The target is the UPF0102 family protein VF_2212, and the binder is a 117-residue nanobody (VHH). The site spans helix, strand and loop segments of the target, including its C-terminal tail, and mixes hydrophobic side chains with polar and charged ones.

Target sequence: MEKKQNKRAKGEFYELMAQRYLEQHQLTFIARNFQSKTGELDLIMRDQDSFVFVEVKYRNTSNFGSAQEMVTWQKQRKLQRTALFWLMKNKLSVEHTSFRFDVVAIHAQGKEINWIKNAIVEG

Starting nanobody: EVQLVESGGGLVQPGRSLTLSCAASGSTVGDDDFGWYRQAPGKQRELVAAILDDDTHQADSVKGRFTISRDNAKNSIYLQMNSLRPEDTALYYCARIGIKRLKLKYWGQGTQVTVSS

Modelled complex:
């Protein structure tokens, strides 16, 4: 029980850290922790006229090169489907809406933040 | 190459039901995500219902009235339309859904549904 609560609070802490980092880079916050039957979206931001679906990863080590490798193919498919559901629920079409998937990797308890734009490769 | 052929449209009275069919060839419907779209004259094409994996979504305007389903044995996607209204009149299209799969060449010819007294 307390381990699950601490892990959730820790995850929420790093999700907020990622949000504030992206806001410093001129992105606008839309939503956190959107859930559907297909999965969950950690953070949804806006970059000018584009929606940005952000996966937040945190690790205790200083390993800058591993963030994209940490998002498995199955997780990428779930993120894509969940983003489509979010667009549908917000009455936005995939064809007419600009969007992308980013990863924010947080290492060394927040001392190192790596923002990887377009981190989920199509296809 | 995947081809999608819609059928089952027609002229129906308000309050009645209709089932649209989308037969796929060149691929297996169980491996992909699909949607039904509609376009009324002078309006943009809009998503009506989607089936992603085994999960479904319906647009608010048809929620509770339309149901999308898939039949892997017949390699087909269906749209059950109940309690039809005149504003449901449109050309209905079946399409594969994906980040880059909503280009015009991945749409069928569509099937016309006309709801009027």
């Amino acid at each position: 029980m307390e381990k699950k609560q601490n892990k959730r609070a820790k995850g929420e802490f790093y999700e907020l850290m990622a949000q504030r980092y992206l806001e410093q880079h001129q992105l606008t916050f839309i939503a956190r922790n959107f859930q559907s039957k297909t999965g969950e979206l950690d953070l949804i931001m806006r970059d000018q006229d584009s929606f940005v679906f952000v996966e937040v990863k945190y690790r205790n080590t200083s390993n800058f090169g591993s963030a994209q490798e940490m998002v498995t193919w199955q997780k990428q498919r779930k993120l894509q489907r969940t983003a489509l559901f979010w667009l549908m629920k917000n009455k936005l079409s995939v064809e007419h809406t600009s969007f992308r998937f980013d990863v924010v990797a947080i290492h060394a308890q927040g001392k190192e933040i790596n923002w990887i734009k377009n981190a989920i490769v199509e296809g | 190459e995947v081809q999608l052929v819609e059928s089952g449209g027609g002229l129906v009275q308000p309050g009645r039901s209709l089932t649209l069919s989308c037969a796929a060839s060149g691929s297996t419907v169980g491996d992909d995500d699909f949607g039904w779209y509609r376009q009324a004259p002078g309006k943009q094409r809009e998503l009506v219902a989607a089936i992603l994996d085994d999960d479904t979504h319906q647009a608010d305007s048809v929620k509770g009235r339309f149901t999308i389903s898939r039949d892997n044995a017949k390699n087909s996607i269906y749209l059950q339309m109940n309690s039809l209204r005149p504003e449901d009149t449109a050309l209905y299209y079946c399409a594969r859904i994906g980040i880059k799969r909503l280009k015009l060449k991945y749409w069928g010819q569509g099937t016309q549904v006309t709801v009027s007294s």

Every structure and outcome here reflects a computational prediction of the interface, and none comes from a lab measurement. Residues are numbered sequentially along each chain, without an antibody numbering scheme. Mutations are always in the binder, and each design is made from and compared with the parent, the best design up to that point.

## Design 1: L52K/D55E

L52K/D55E vs. the parent: weaker predicted binding. Both mutations are in CDR2, where a leucine becomes a positively charged lysine and an acidic side chain grows by one carbon. Neither the starting nanobody nor this variant can be placed reliably on the target, so contacts cannot explain the loss, and it cannot be assigned to either mutation.

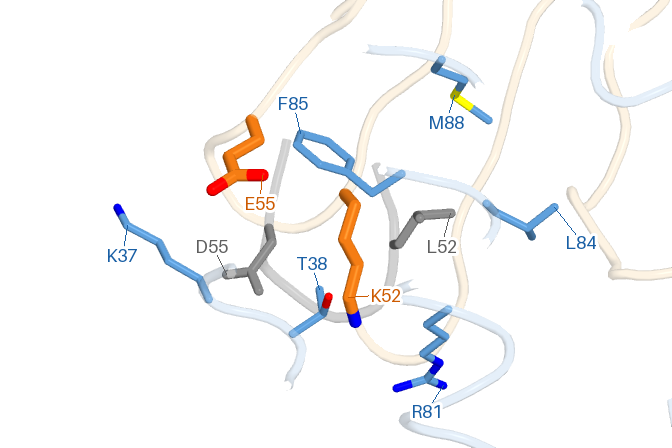
L52K/D55E, with old side chains in gray, new ones in orange, and target residues K37, T38, R81, L84, F85 and M88 in blue. Dashes in these pictures mark polar contacts in a single prediction; the text counts only contacts that most of the models share.

## Design 2: D55T

With D55T applied, predicted binding to the target is reduced. Threonine removes a negative charge from CDR2 and adds a branch next to the backbone. The binding mode remains uncertain, but the result suggests that aspartate offers something here that a neutral hydroxyl does not.

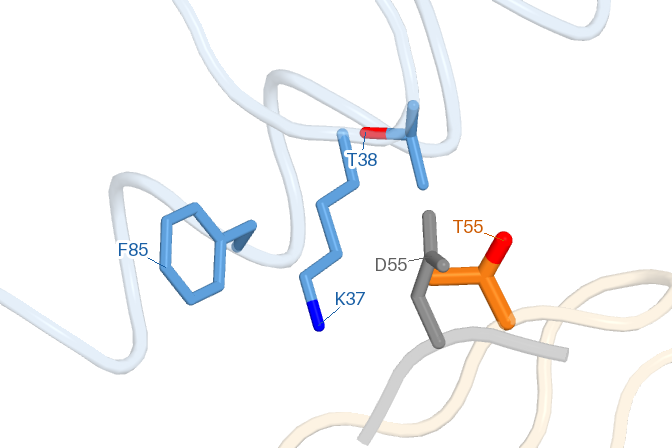
D55T beside target residues K37, T38 and F85.

## Design 3: L102Y

For the L102Y variant, the computed result is about parity with the parent, and leucine stays. The mutation puts a larger, aromatic side chain in CDR3. Neither version has a dependable placement, so what it touches is unknown.

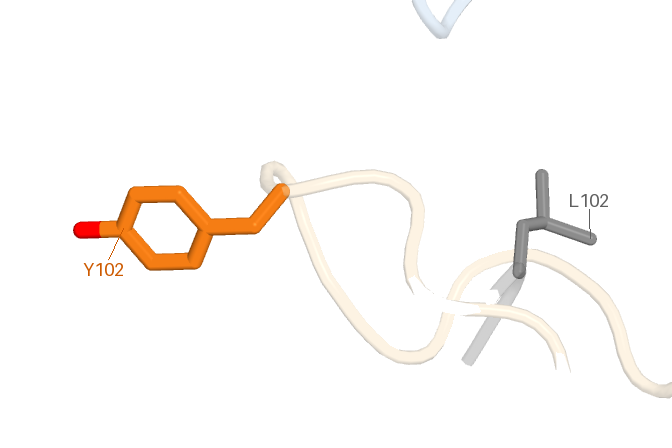
L102Y, with the old binder laid onto the new pose and no target residue near enough to draw.

## Design 4: D33Y

Predicted binding after D33Y is worse than that of the parent. A small acidic residue in CDR1 gives way to a bulky, neutral ring. Either the lost charge or the added size could be responsible, and the complex is too uncertain to tell.

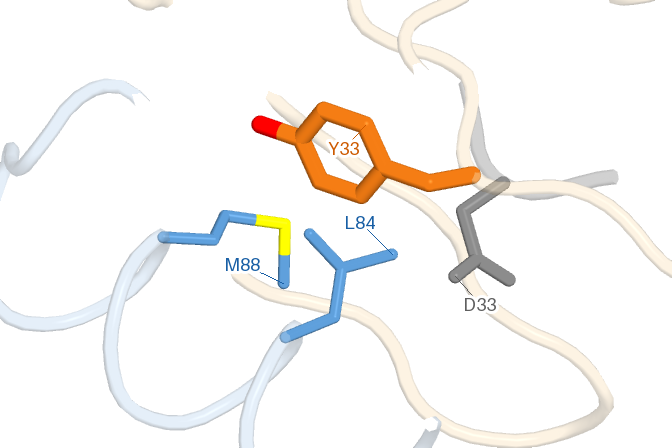
D33Y near target L84 and M88, with the old binder superimposed on the new pose.

## Design 5: L52R

L52R vs. the parent: weaker computed binding. A positive charge again replaces the CDR2 leucine, this time alone. There are still no trustworthy contacts, though the outcome is consistent with a position that prefers a nonpolar side chain. The starting nanobody remains the parent.

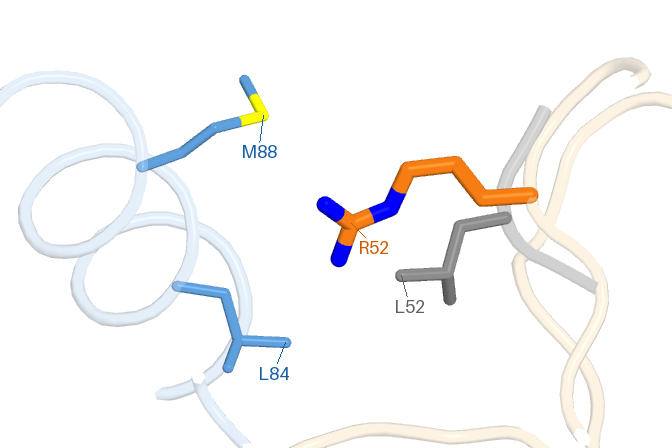
L52R near target L84 and M88, with the old binder overlaid on the new pose.

## Design 6: D53G

With D53G applied, predicted binding is greatly enhanced, and this design becomes the parent. The nanobody now takes a well-defined position on the target, although G53 itself, in CDR2, only grazes target T38 and R81.

Its own contacts therefore do not explain the gain. Removing the side chain may relieve crowding, or glycine may permit a backbone shape that lets its neighbors settle. In the new complex, binder L52 lies against target R81, L84, F85 and M88, while binder D55 hydrogen-bonds to the target's S36–T38 segment.

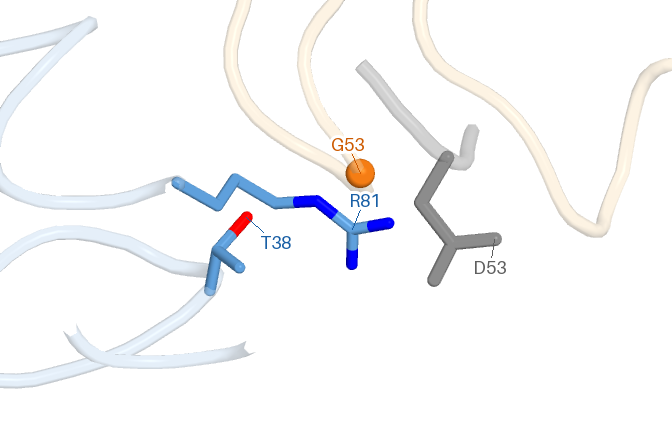
D53G beside target T38 and R81.

## Design 7: H57Q

For the H57Q variant, the prediction is a loss of binding relative to the parent. The CDR2 histidine rests against target F85 and M88, whereas glutamine keeps only F85. The pose also shifts: binder A50 and L52 lose their packing with target M88, and L52 loses its backbone hydrogen bond to target T38. The flat ring probably braces CDR2 on this hydrophobic surface better than a flexible amide does.

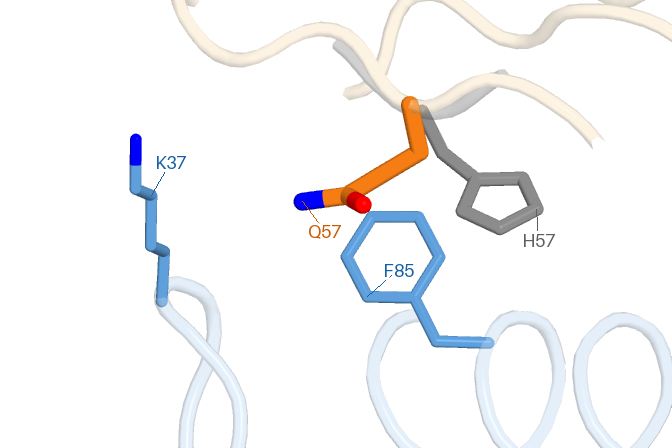
H57Q with target K37 and F85, the old binder laid onto the new pose.

## Design 8: L52S

Predicted binding after L52S is far worse than that of the parent. The leucine sits against target R81, L84, F85 and M88, and its backbone hydrogen-bonds to target T38. With serine, the nanobody no longer has a reliable placement. A small polar side chain presumably cannot cover the helix face that leucine buries.

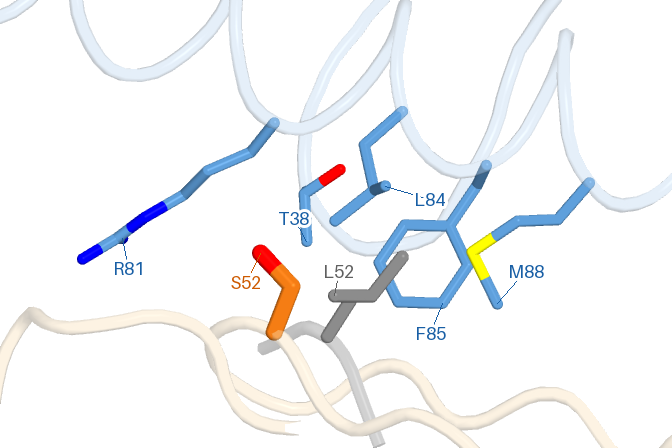
L52S among target T38, R81, L84, F85 and M88.

## Design 9: D55W

D55W vs. the parent: weaker modelled binding. The aspartate hydrogen-bonds to target S36 and T38 and to the backbone of K37 and T38. Tryptophan lies against target K37, T38 and F85 but makes none of those bonds, and binder L52 and D54 also lose their backbone bonds to T38.

A short carboxylate is well suited to gathering hydroxyl and backbone NH groups around it. That may also be why threonine fares poorly here in design 2.

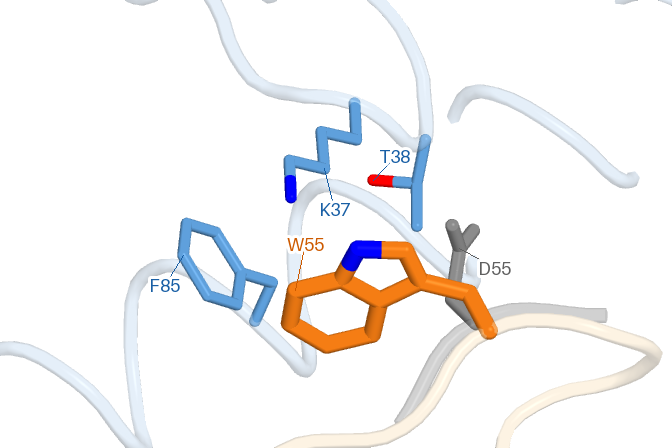
D55W with target K37, T38 and F85, the old binder superimposed on the new pose.

## Design 10: L52E

With L52E applied, predicted binding is sharply reduced, and the binding mode becomes uncertain. In the parent's arrangement, glutamate would bring a charge against target L84, F85 and M88. The cost of stripping water from that charge likely outweighs any attraction to nearby target R81.

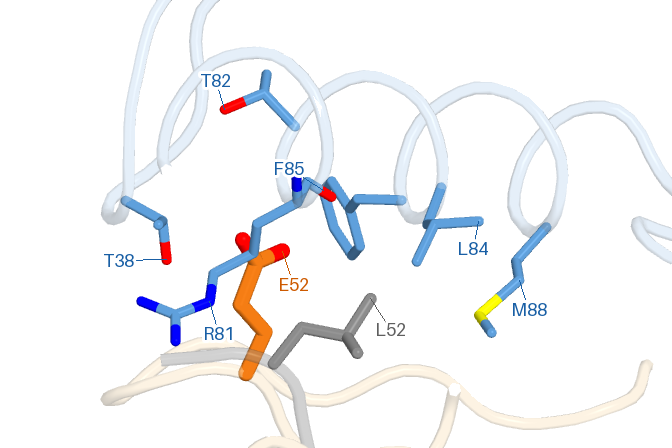
L52E laid onto the earlier design's pose, among target residues including R81, L84, F85 and M88.

## Design 11: D31E

For the D31E variant, computed binding comes out about level with the parent, and the mutation is not kept. In CDR1, D31 hydrogen-bonds to target R77 through its backbone, while E31 only brushes target R77 and R81. The charge is conserved, and that backbone bond appears to matter little.

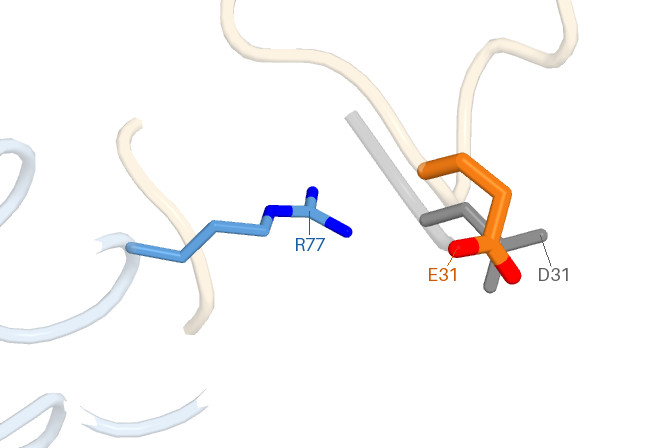
D31E beside target R77.

## Design 12: D54E

Predicted binding after D54E is better than that of the parent, and the mutation is carried forward. In CDR2, D54 lies against target K37 and makes a backbone hydrogen bond to target T38. The longer glutamate has only glancing contact with either, and binder I99 loses its packing against target L84. These contacts do not account for the improvement.

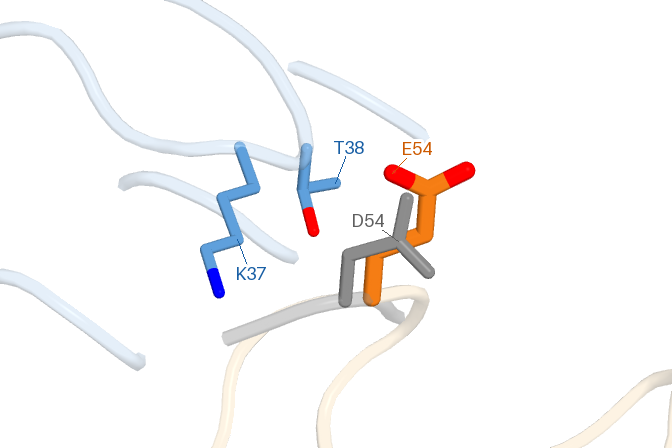
D54E beside target K37 and T38.

## Design 13: D33N/K100G

D33N/K100G vs. the parent: stronger predicted binding, making this the new parent. In CDR1, position 33 trades a salt bridge with target R81 for a hydrogen bond to it and packing against target L84. Binder G30 gains a backbone hydrogen bond to R81, and binder D31 exchanges its backbone bond to target R77 for a salt bridge.

In CDR3, glycine gives up the lysine's contacts with target E122 and G123. Binder I97 and L102 lose their packing with target M88 and V94, respectively, and binder D32 ends up near the like-charged target E122. The rearranged CDR1 may outweigh these costs, or glycine may help CDR3 adjust, but neither mutation can be credited alone.

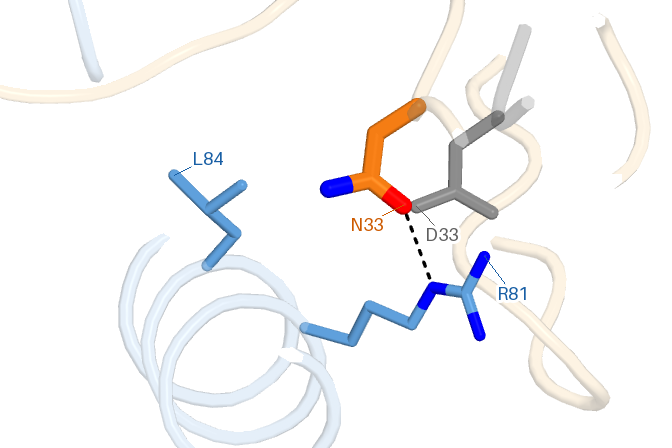
D33N with target R81 and L84.

## Design 14: D32N

With D32N applied, binding is expected to be roughly maintained, and the parent is unchanged. The neutral amide, which just reaches target R81, removes the like-charge pairing between CDR1 and target E122. However, E122 also loses its salt bridge with binder R96 and its hydrogen bond to the backbone of binder I99. The relief and the losses may cancel.

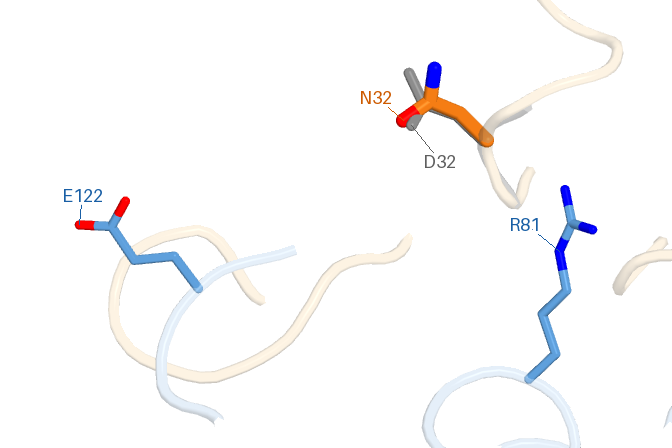
D32N with target R81 and E122.

## Design 15: N33D/I99L

For the N33D/I99L variant, the prediction is a large loss relative to the parent. Restoring aspartate brings back the salt bridge with target R81, but binder G30 loses its backbone bond to R81 and binder D31 its salt bridge with target R77.

In CDR3, I99 nestles against target Q80, F99, F101, V121 and E122, with a backbone hydrogen bond to E122. Leucine keeps Q80, F99 and F101 and adds target L84, but lets go of V121 and E122. Isoleucine's branching may fit the target's tail better, although the two mutations' effects cannot be separated.

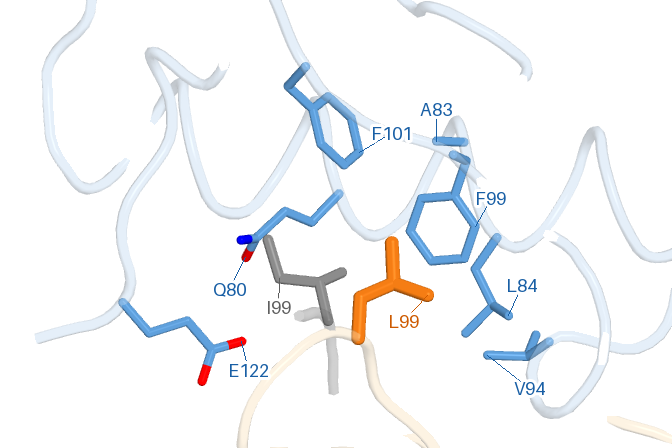
I99L among target residues including Q80, L84, F99, F101 and E122.

## Design 16: E54W

Computed binding after E54W is about on par with that of the parent, so glutamate stays. In this parent, E54 lies against target K37 and makes a backbone hydrogen bond to target T38, whereas tryptophan finds no lasting contact.

In CDR1, D31 and D32 gain salt bridges with target R81 and R77, respectively, while G30 and N33 lose their hydrogen bonds to R81. Binder R96 also comes near the like-charged target R77. Position 54 seems to tolerate bulk, perhaps because the ring can stay out of the interface.

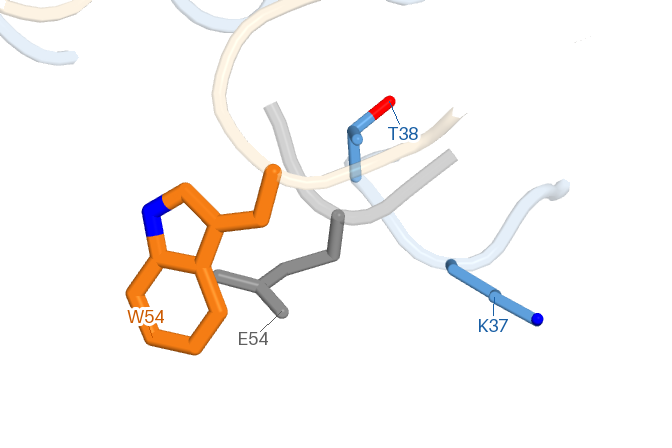
E54W with target K37 and T38.

## Design 17: L52W/K103N

L52W/K103N vs. the parent: far weaker predicted binding, with no dependable placement on the target. Tryptophan may be too large for the space leucine occupies against target L84, F85 and M88. In CDR3, K103 lies along target V94 and F99 and hydrogen-bonds to the backbone of target V94 and T97, a reach that asparagine probably lacks. Either mutation or both could cause the loss.

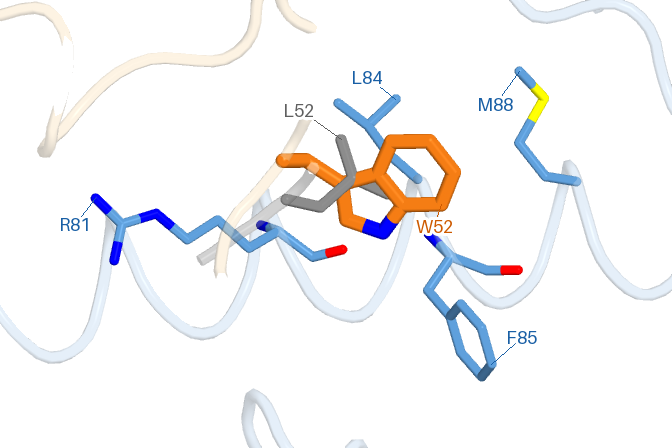
L52W with target R81, L84, F85 and M88.

## Design 18: L52S

With L52S applied to the current parent, predicted binding is reduced. Unlike in design 8, the complex stays well defined. Serine keeps the backbone hydrogen bond to target T38 and adds a bond to the backbone of target R81, but the packing against target L84, F85 and M88 is gone, as is binder N33's hydrogen bond to R81. The mutations adopted since design 8 may cushion the loss, yet the new polar bond does not appear to replace the hydrophobic contact.

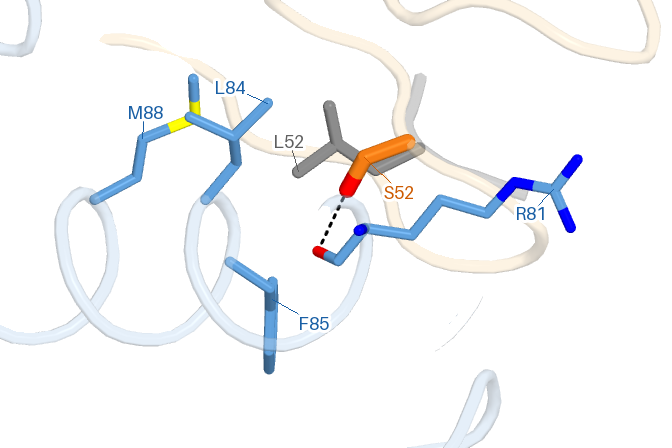
L52S beside target R81, L84, F85 and M88.

## Design 19: G53L

For the G53L variant, modelled binding shows a loss relative to the parent. Leucine packs against target T38 and R81, which glycine hardly reaches, but binder G30 loses its backbone bond to R81. Binder D31 trades its salt bridge with target R77 for a backbone bond, and binder D32 pairs with R77 instead.

More contact at the mutated position does not ensure a better design. Both aspartate and leucine trail glycine here, which suggests a need for space or backbone freedom.

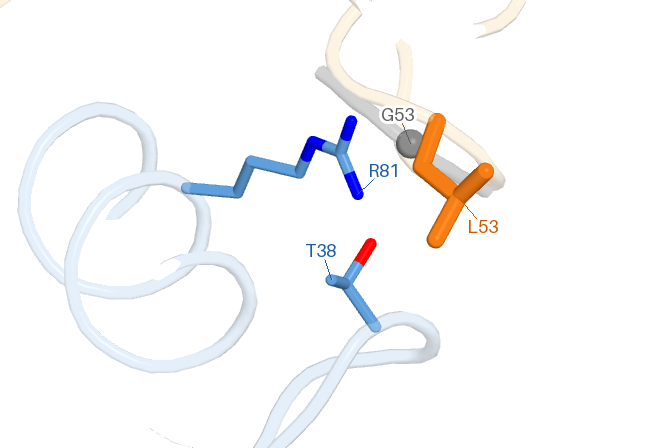
G53L beside target T38 and R81.

## The resulting nanobody

The best design overall is design 13, which carries D33N/D53G/D54E/K100G. Its predicted binding is far better than that of the starting nanobody, and its interface is modelled with confidence.

Final sequence: EVQLVESGGGLVQPGRSLTLSCAASGSTVGDDNFGWYRQAPGKQRELVAAILGEDTHQADSVKGRFTISRDNAKNSIYLQMNSLRPEDTALYYCARIGIGRLKLKYWGQGTQVTVSS

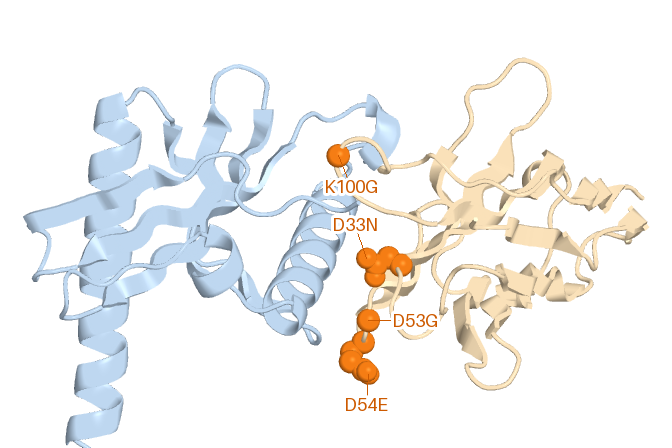
The whole final complex, with the target in pale blue, the binder in pale orange and the side chains that differ from the start as orange spheres.

## What the target wants from a binder

The predictions favor a CDR2 that covers the target's hydrophobic L84, F85 and M88 while hydrogen-bonding to its S36–T38 segment. In the binder, that means a medium-sized aliphatic leucine at 52, glycine at 53, a short carboxylate at 55 and the histidine ring at 57. Position 54 is more permissive: glutamate is preferred to aspartate, and tryptophan does about as well as glutamate.

CDR1 supplies polar and acidic partners for target R77 and R81 through G30, D31 and N33, with N33 favored in combination with G100 in CDR3. Conservative mutations at 31 and 32 make little difference. CDR3 sets I99 against target F99, F101 and the C-terminal tail, and extends K103 to the target backbone. Both are worth keeping, although each is tested only in a double mutant. Binder R45, D60 and R96 form modelled salt bridges with target E95, K91 and E122, respectively, whose importance is untested.

The predictions disfavor charged or small polar residues at binder position 52, aspartate or leucine at 53, threonine or tryptophan at 55, glutamine at 57 and, in the starting nanobody, tyrosine at 33.